# Mutating a Minibinder Against a HigA Antidote Protein

The surface of interest on the target, a HigA-family addiction module antidote protein from Bacteroidota, combines a loop near the N-terminus, a glycine-containing turn, and neighboring helices bearing both hydrophobic and charged side chains. An 82-residue minibinder covers it with its first and third helices.

Target sequence: MTKRLVLHPGLILKEDVLKSNKLTVASAAKLLGVPRIKLLHIVNEKTALTPDLAIRISKVFGGTAAIWLRMQMEYDLQVALANFEEEGVTLKEFEFS

Starting binder: DKKELVKELIEEKEFLKEIAIKDVGEDNEELKILFEDVKSKVKSASKNPKNIKDLKKELRDFFRYFVKKLLRIVSRVKKERQ

Predicted structure:
């Protein structure tokens, strides 16, 4: 179970960009120059917001690529940390001589 | 436990703040007002005795609000400079 306050950037895009401006996924994908299905997976939080898409979103809808990518990186890290804790793997730090 | 959630929000806010300052400058008044507004809201939420589930939801809502406002400020400054 994740304890962190993490949002997939697709949620922000869907709710605070597309919905608030009455844009469909189809029309937004056209504006971004990407396949509709690719954007659909992002706004449904199924796939990662890539650097290429972050650049496109920043140019069309605002913000900067860095802000969009930071949100995705934090989301991915939190999911990975939760999975790692669940696996129960013990790792030892490498000791350099 | 509740303190850890507040710490996580503060850390993420600070990282996004650092990026935003690079893009718009640390003297931007809208950005300063936004940071103070969020700080006040988090402080107020931290004082209210809520279960951890409700606090988590409230802090997520504050973070979403913060990101939304941040994106608008950065976009406006970029537009004015272009």
């Amino acid at each position: 179970m994740t304890k962190r306050l993490v949002l997939h950037p697709g949620l922000i895009l869907k709710e605070d960009v597309l919905k608030s401006n009455k844009l469909t996924v189809a029309s937004a994908a056209k504006l971004l120059g990407v396949p509709r299905i690719k954007l659909l997976h992002i706004v449904n939080e199924k796939t990662a917001l890539t650097p290429d898409l972050a650049i496109r979103i920043s140019k069309v809808f605002g913000g900067t690529a860095a802000i969009w990518l930071r949100m995705q990186m934090e989301y991915d890290l939190q999911v990975a940390l939760a999975n790692f804790e669940e696996e129960g793997v013990t790792l030892k730090e490498f000791e350099f001589s | 436990d509740k303190k850890e959630l507040v710490k996580e929000l503060i850390e993420e806010k600070e990282f996004l703040k650092e990026i935003a300052i690079k893009d718009v400058g640390e003297d931007n008044e809208e950005l300063k007002i936004l940071f103070e507004d969020v700080k006040s809201k988090v402080k107020s939420a931290s004082k209210n005795p809520k279960n951890i589930k409700d606090l988590k939801k409230e802090l997520r809502d504050f973070f979403r609000y913060f990101v939304k406002k941040l994106l608008r400020i950065v976009s406006r400054v970029k537009k004015e400079r272009q």

All structures and outcomes here are computed by a predictive model, and binding was never measured. Each round mutates the incumbent, the best design so far, and is compared with it. Mutations always refer to the binder.

## Round 1: L9→V

L9→V makes no appreciable difference in silico. The leucine, in helix 1, rests against target L5. The model cannot place the valine variant reliably, so the contacts offer no explanation. The starting design remains the incumbent.

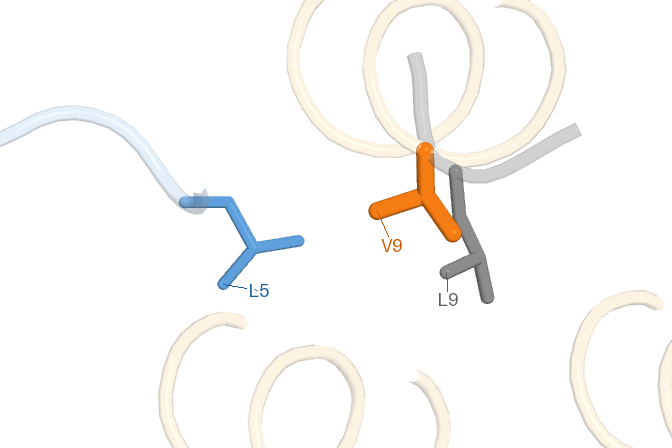
L9→V near target L5, with the old side chain in gray, the new one in orange and target residues in blue. Dashes in these pictures mark polar contacts in a single prediction; only those that persist from model to model count as bonds in the text.

## Round 2: E8→K/F15→L

The predicted effect of E8→K/F15→L is negative. In helix 1, E8 forms a salt bridge and a backbone hydrogen bond with target R4, while F15 lies against target R70. Lysine could repel R4, but the new pose is uncertain and neither mutation is isolated. Both are dropped.

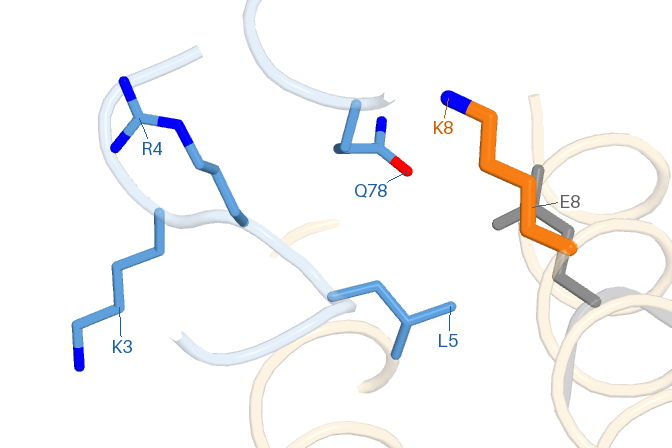
E8→K with target K3, R4, L5 and Q78.

## Round 3: L71→M

With L71→M, the prediction is essentially unchanged. This helix 3 leucine contacts target W68. The flexible methionine keeps that contact and also reaches target G63, to no evident advantage, so leucine stays.

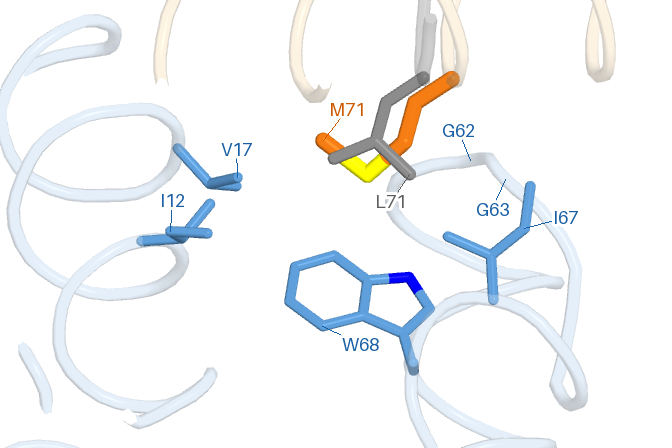
L71→M with target G62, G63, I67 and W68.

## Round 4: E12→Q/R60→K/V74→I/S75→N

E12→Q/R60→K/V74→I/S75→N outperforms the incumbent in silico. Glutamine at 12 gives up a salt bridge to target R70 and only grazes target V6, but it removes a negative charge beside target E74. In helix 3, K60 retains contact with target L5 and L7 while losing arginine's hydrogen bond to the target V6 backbone.

I74, like the valine, touches target G63. N75 preserves serine's hydrogen bond to that glycine's backbone, adds one to the target F61 backbone, and contacts target G62. Charge relief and extra hydrogen bonding are both plausible contributors, though they cannot be separated. All four mutations carry forward.

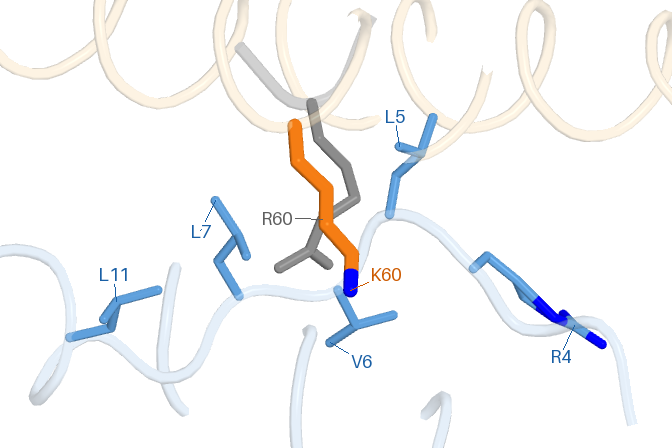
R60→K with target L5, V6 and L7.

## Round 5: L5→T/L16→K/K56→G/N75→Q

The calculation strongly disfavors L5→T/L16→K/K56→G/N75→Q. In the incumbent, binder L5 meets target L5, L16 sits against target I67, R70 and M71, K56 skims the N-terminal loop, and N75 bonds to the turn's backbone. No dependable pose emerges for the variant, which is discarded. Lysine at 16 may suit its hydrophobic and cationic neighbors poorly, and glycine may destabilize helix 3.

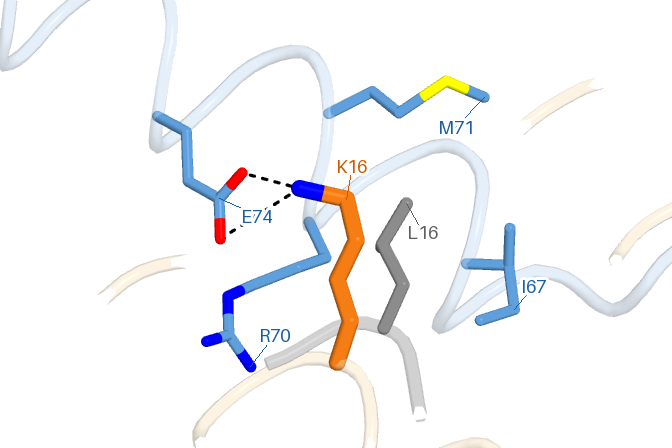
L16→K with target I67, R70, M71 and E74.

## Round 6: K56→I

K56→I has a positive predicted effect. The lysine only brushes target R4 and L5, whereas isoleucine settles against that leucine. A nonpolar side chain probably covers it better and removes a positive charge near R4. Although binder R64 loses contact with target I12, this design becomes the incumbent.

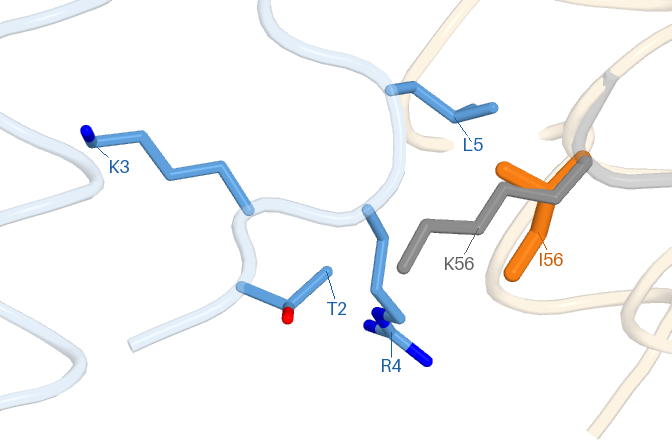
K56→I with target K3, R4 and L5.

## Round 7: I19→L

The calculation is indifferent to I19→L. Both isomers, extending from helix 1, contact target A66, I67 and R70, suggesting that this site tolerates either branching pattern. Isoleucine is retained.

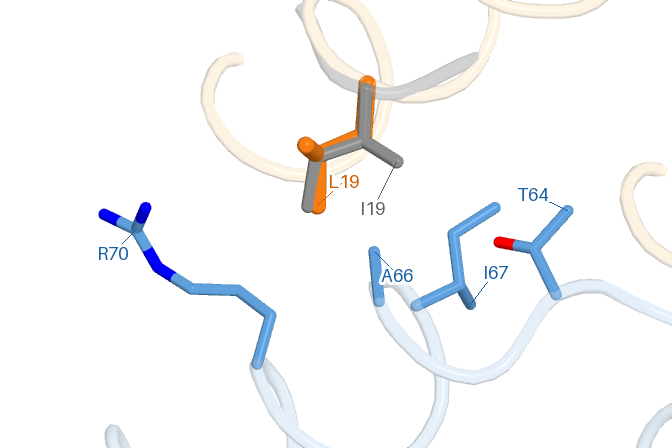
I19→L with target A66, I67 and R70.

## Round 8: L5→F/F15→Y/L59→P/L71→F

L5→F/F15→Y/L59→P/L71→F underperforms by a wide margin in silico. F5 lacks the leucine's steady contact with target R4 and L5. Y15 still meets target R70 and E74, and F71 spreads from target W68 onto G63, I67 and M71. P59 remains against target L5, but proline lacks the amide hydrogen a helix needs and may distort helix 3. Consistent with that, I56 loses its contact with target L5 and N75 its bond to target F61. No single cause is established, and the set is rejected.

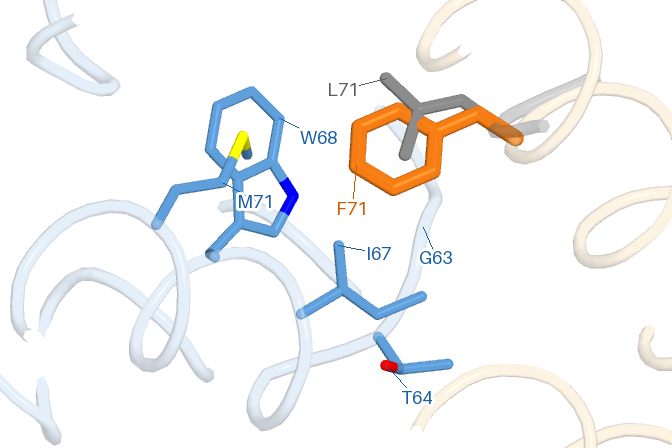
L71→F with target G63, I67, W68 and M71.

## Round 9: L71→I

L71→I is favored by the calculation and joins the incumbent. Isoleucine keeps the contact with target W68 and adds G62 and G63, while binder I74 now reaches target T64. Glycines leave their backbone open to close approach. Since methionine also reached G63 without benefit, the gain probably reflects how the β-branched shape fits the turn.

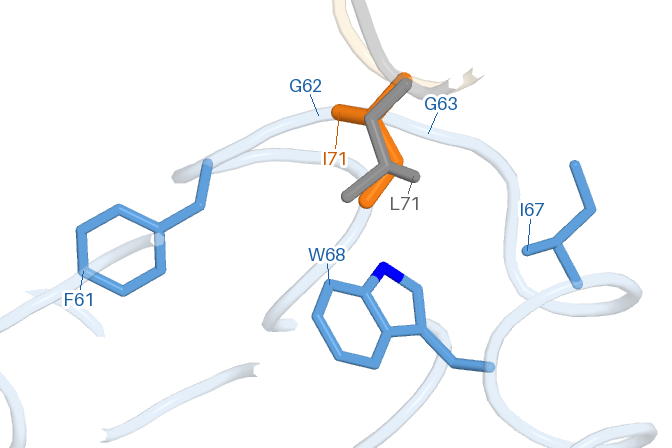
L71→I with target G62, G63 and W68.

## Round 10: L5→R/Q12→W/L16→I/R64→I

For L5→R/Q12→W/L16→I/R64→I, the predicted effect is strongly negative. R5 leaves target L5 and bonds to the target K3 backbone, and W12 moves from target V6 to E74. I16 keeps target R70 but loses I67 and M71. I64 finds target L11, I12 and E15 at the expense of arginine's salt bridge to target D16. Lost hydrophobic cover and lost charge pairing may both matter. None of the four is kept.

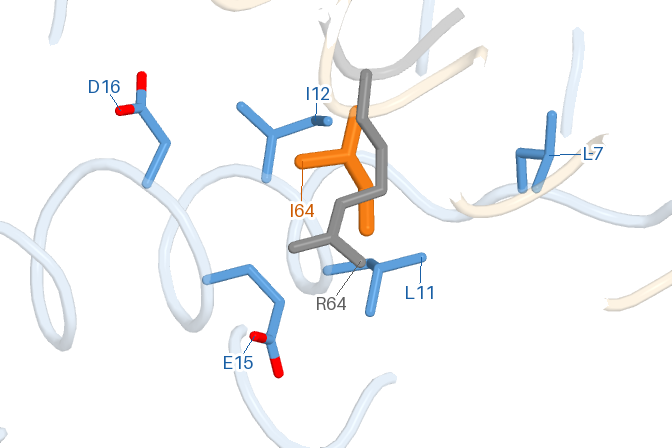
R64→I with target L11, I12, E15 and D16.

## Round 11: L5→F/I71→V

L5→F/I71→V falls far behind the incumbent in silico and is set aside. Phenylalanine makes only glancing contact with target L5, and binder E8 and E11 lose interactions with the same loop. Valine, one carbon shorter than isoleucine, still touches target G62 and G63 but no longer W68. Either end of the interface could be responsible.

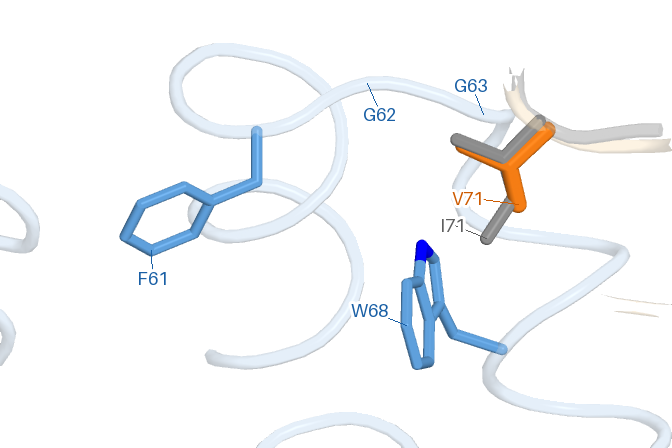
I71→V with target G62, G63 and W68.

## Round 12: I56→A/L59→I/I74→K/K78→H

I56→A/L59→I/I74→K/K78→H is heavily disfavored by the calculation. Before mutation, I56 lightly touches target R4 and L5, L59 leans on that leucine, I74 covers target G63 and T64, and K78 bonds to the G63 backbone. The variant cannot be positioned with confidence, so weakened contact at both ends of helix 3 is only a conjecture. The incumbent stands.

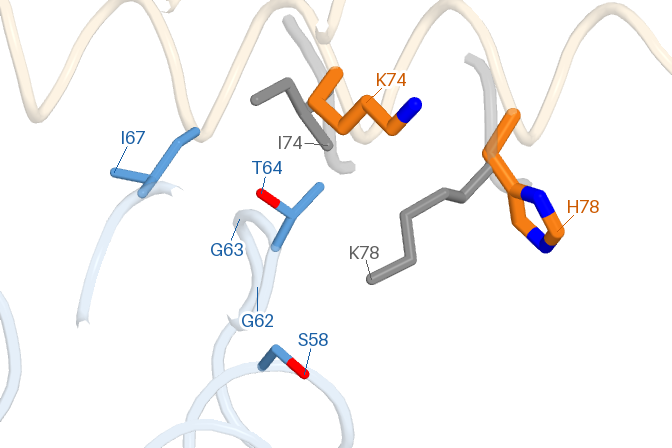
I74→K/K78→H with target G62, G63 and T64.

## Round 13: E8→K/F15→A

The calculation disfavors E8→K/F15→A, and neither is adopted. E8 now hydrogen-bonds to the backbone of target R4 and L5, whereas lysine merely skims target L5 and Q78. Alanine is too short to reproduce the ring's contact with target R70 and E74. Both changes thin out the interface along helix 1.

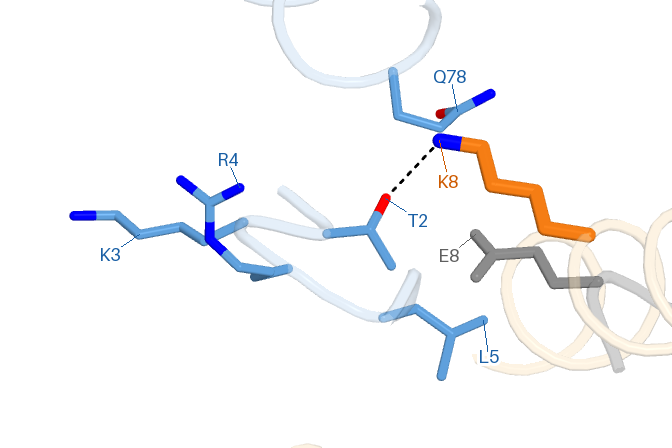
E8→K with target K3, R4, L5 and Q78.

## Round 14: Q12→M

Q12→M underperforms in silico. Glutamine contacts target V6, while methionine lies against target E74, to which it cannot donate a hydrogen bond. Binder E8 also trades its backbone bond with target R4 for a salt bridge. A polar amide seems to suit this site better, and Q12 stays.

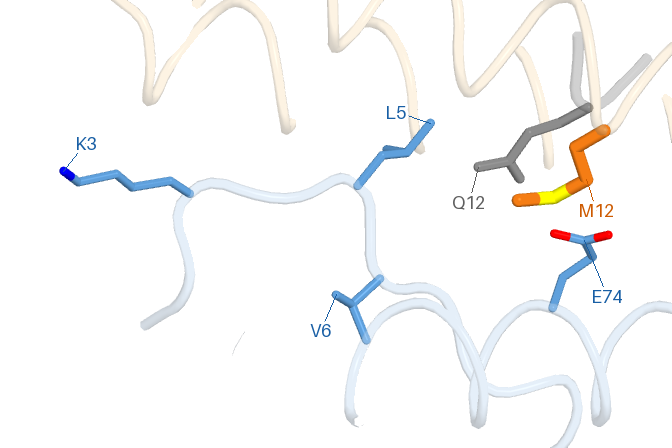
Q12→M with target V6 and E74.

## Round 15: E8→K

On its own, E8→K has a negative predicted effect. Lysine gives up the glutamate's hydrogen bonds to the loop backbone and bonds to target Q78 instead. Binder L5 loses target R4, and binder E11 loses its salt bridge to target K3. Lysine cannot accept backbone hydrogen bonds and is probably repelled by this basic loop, which may also account for part of rounds 2 and 13. Glutamate remains.

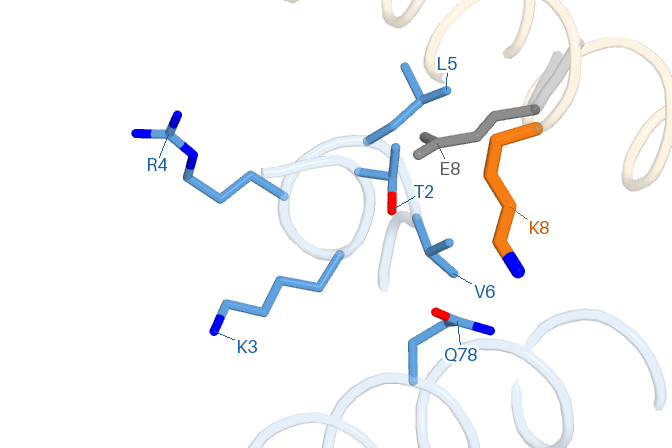
E8→K with target K3, R4, L5 and Q78.

## Round 16: D23→M

D23→M is neutral in the calculation and is not kept. Both side chains touch target T64 from helix 1, so this contact appears to have little need for a charge.

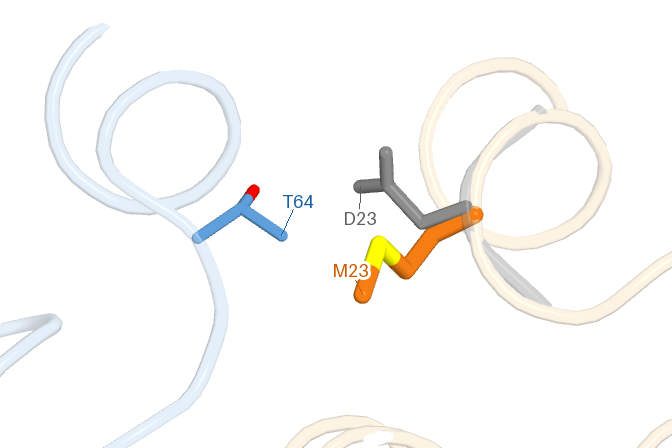
D23→M with target T64.

## Round 17: E8→Y/D23→K

The predicted effect of E8→Y/D23→K is negative. Tyrosine contacts target L5, E74 and Q78 but forfeits the backbone hydrogen bonds, and the salt bridge from binder E11 to target K3 disappears again. K23 still touches target T64. The resemblance to round 15 points toward position 8, without excluding position 23. Both revert.

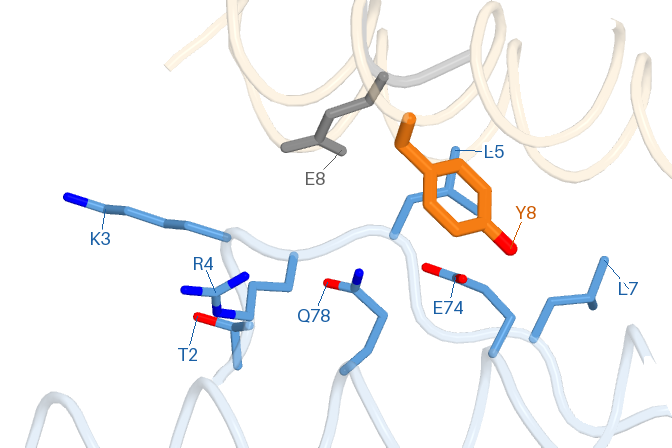
E8→Y with target R4, L5, E74 and Q78.

## Round 18: F62→L/K78→R

F62→L/K78→R outperforms the incumbent in silico, and both are kept. Neither residue at binder position 62 contacts the target consistently, and R78 bonds to the target G63 backbone as lysine did. Elsewhere, binder Q12 gains contact with target E74, and binder F63 with target I12. A subtle repositioning is possible, but the contacts do not show which mutation helps.

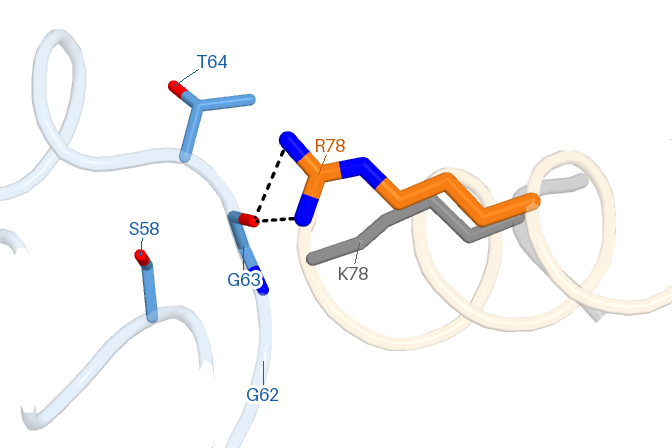
K78→R with target S58, G62, G63 and T64.

## The final design

The best design overall carries E12→Q/K56→I/R60→K/F62→L/L71→I/V74→I/S75→N/K78→R. It far outperforms the starting binder in silico, with a confidently predicted interface.

Final binder: DKKELVKELIEQKEFLKEIAIKDVGEDNEELKILFEDVKSKVKSASKNPKNIKDLIKELKDLFRYFVKKLIRIINRVRKERQ

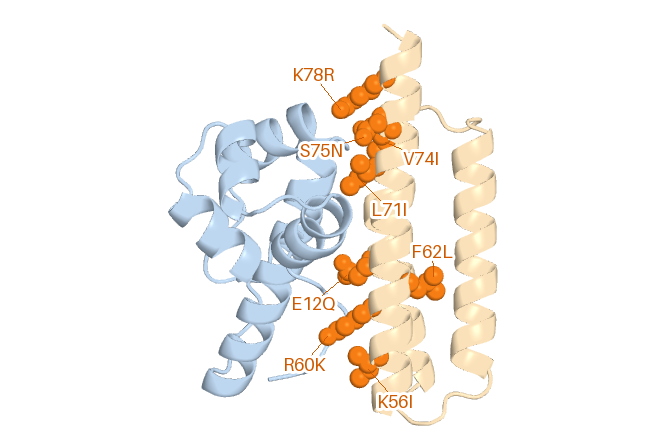
The final complex, with the target in pale blue, the binder in pale orange and side chains that differ from the start as orange spheres.

## What this target wants

At the N-terminal loop, the predictions favor aliphatic side chains at binder positions 5, 56 and 59 around target L5, with glutamate at 8 to accept backbone hydrogen bonds. Across the target's helices, the favored design places F15, L16 and I19 over the patch around target I67 and R70, and F63 and V67 against target I12. Binder Q12 hydrogen-bonds to target E74, and binder R64 pairs with target D16.

At the glycine turn, the calculation prefers isoleucine at 71, reaching both the turn and target W68. Binder I74 adds nonpolar cover, while N75 and R78 donate hydrogen bonds to the backbone. Positions 19 and 23 tolerate some variation.

The clearest things to avoid are lysine at 8 and methionine at 12. Combinations that replace binder L5 or L16, shrink F15, or put proline or glycine into helix 3 are also disfavored, although those predictions do not assign individual blame.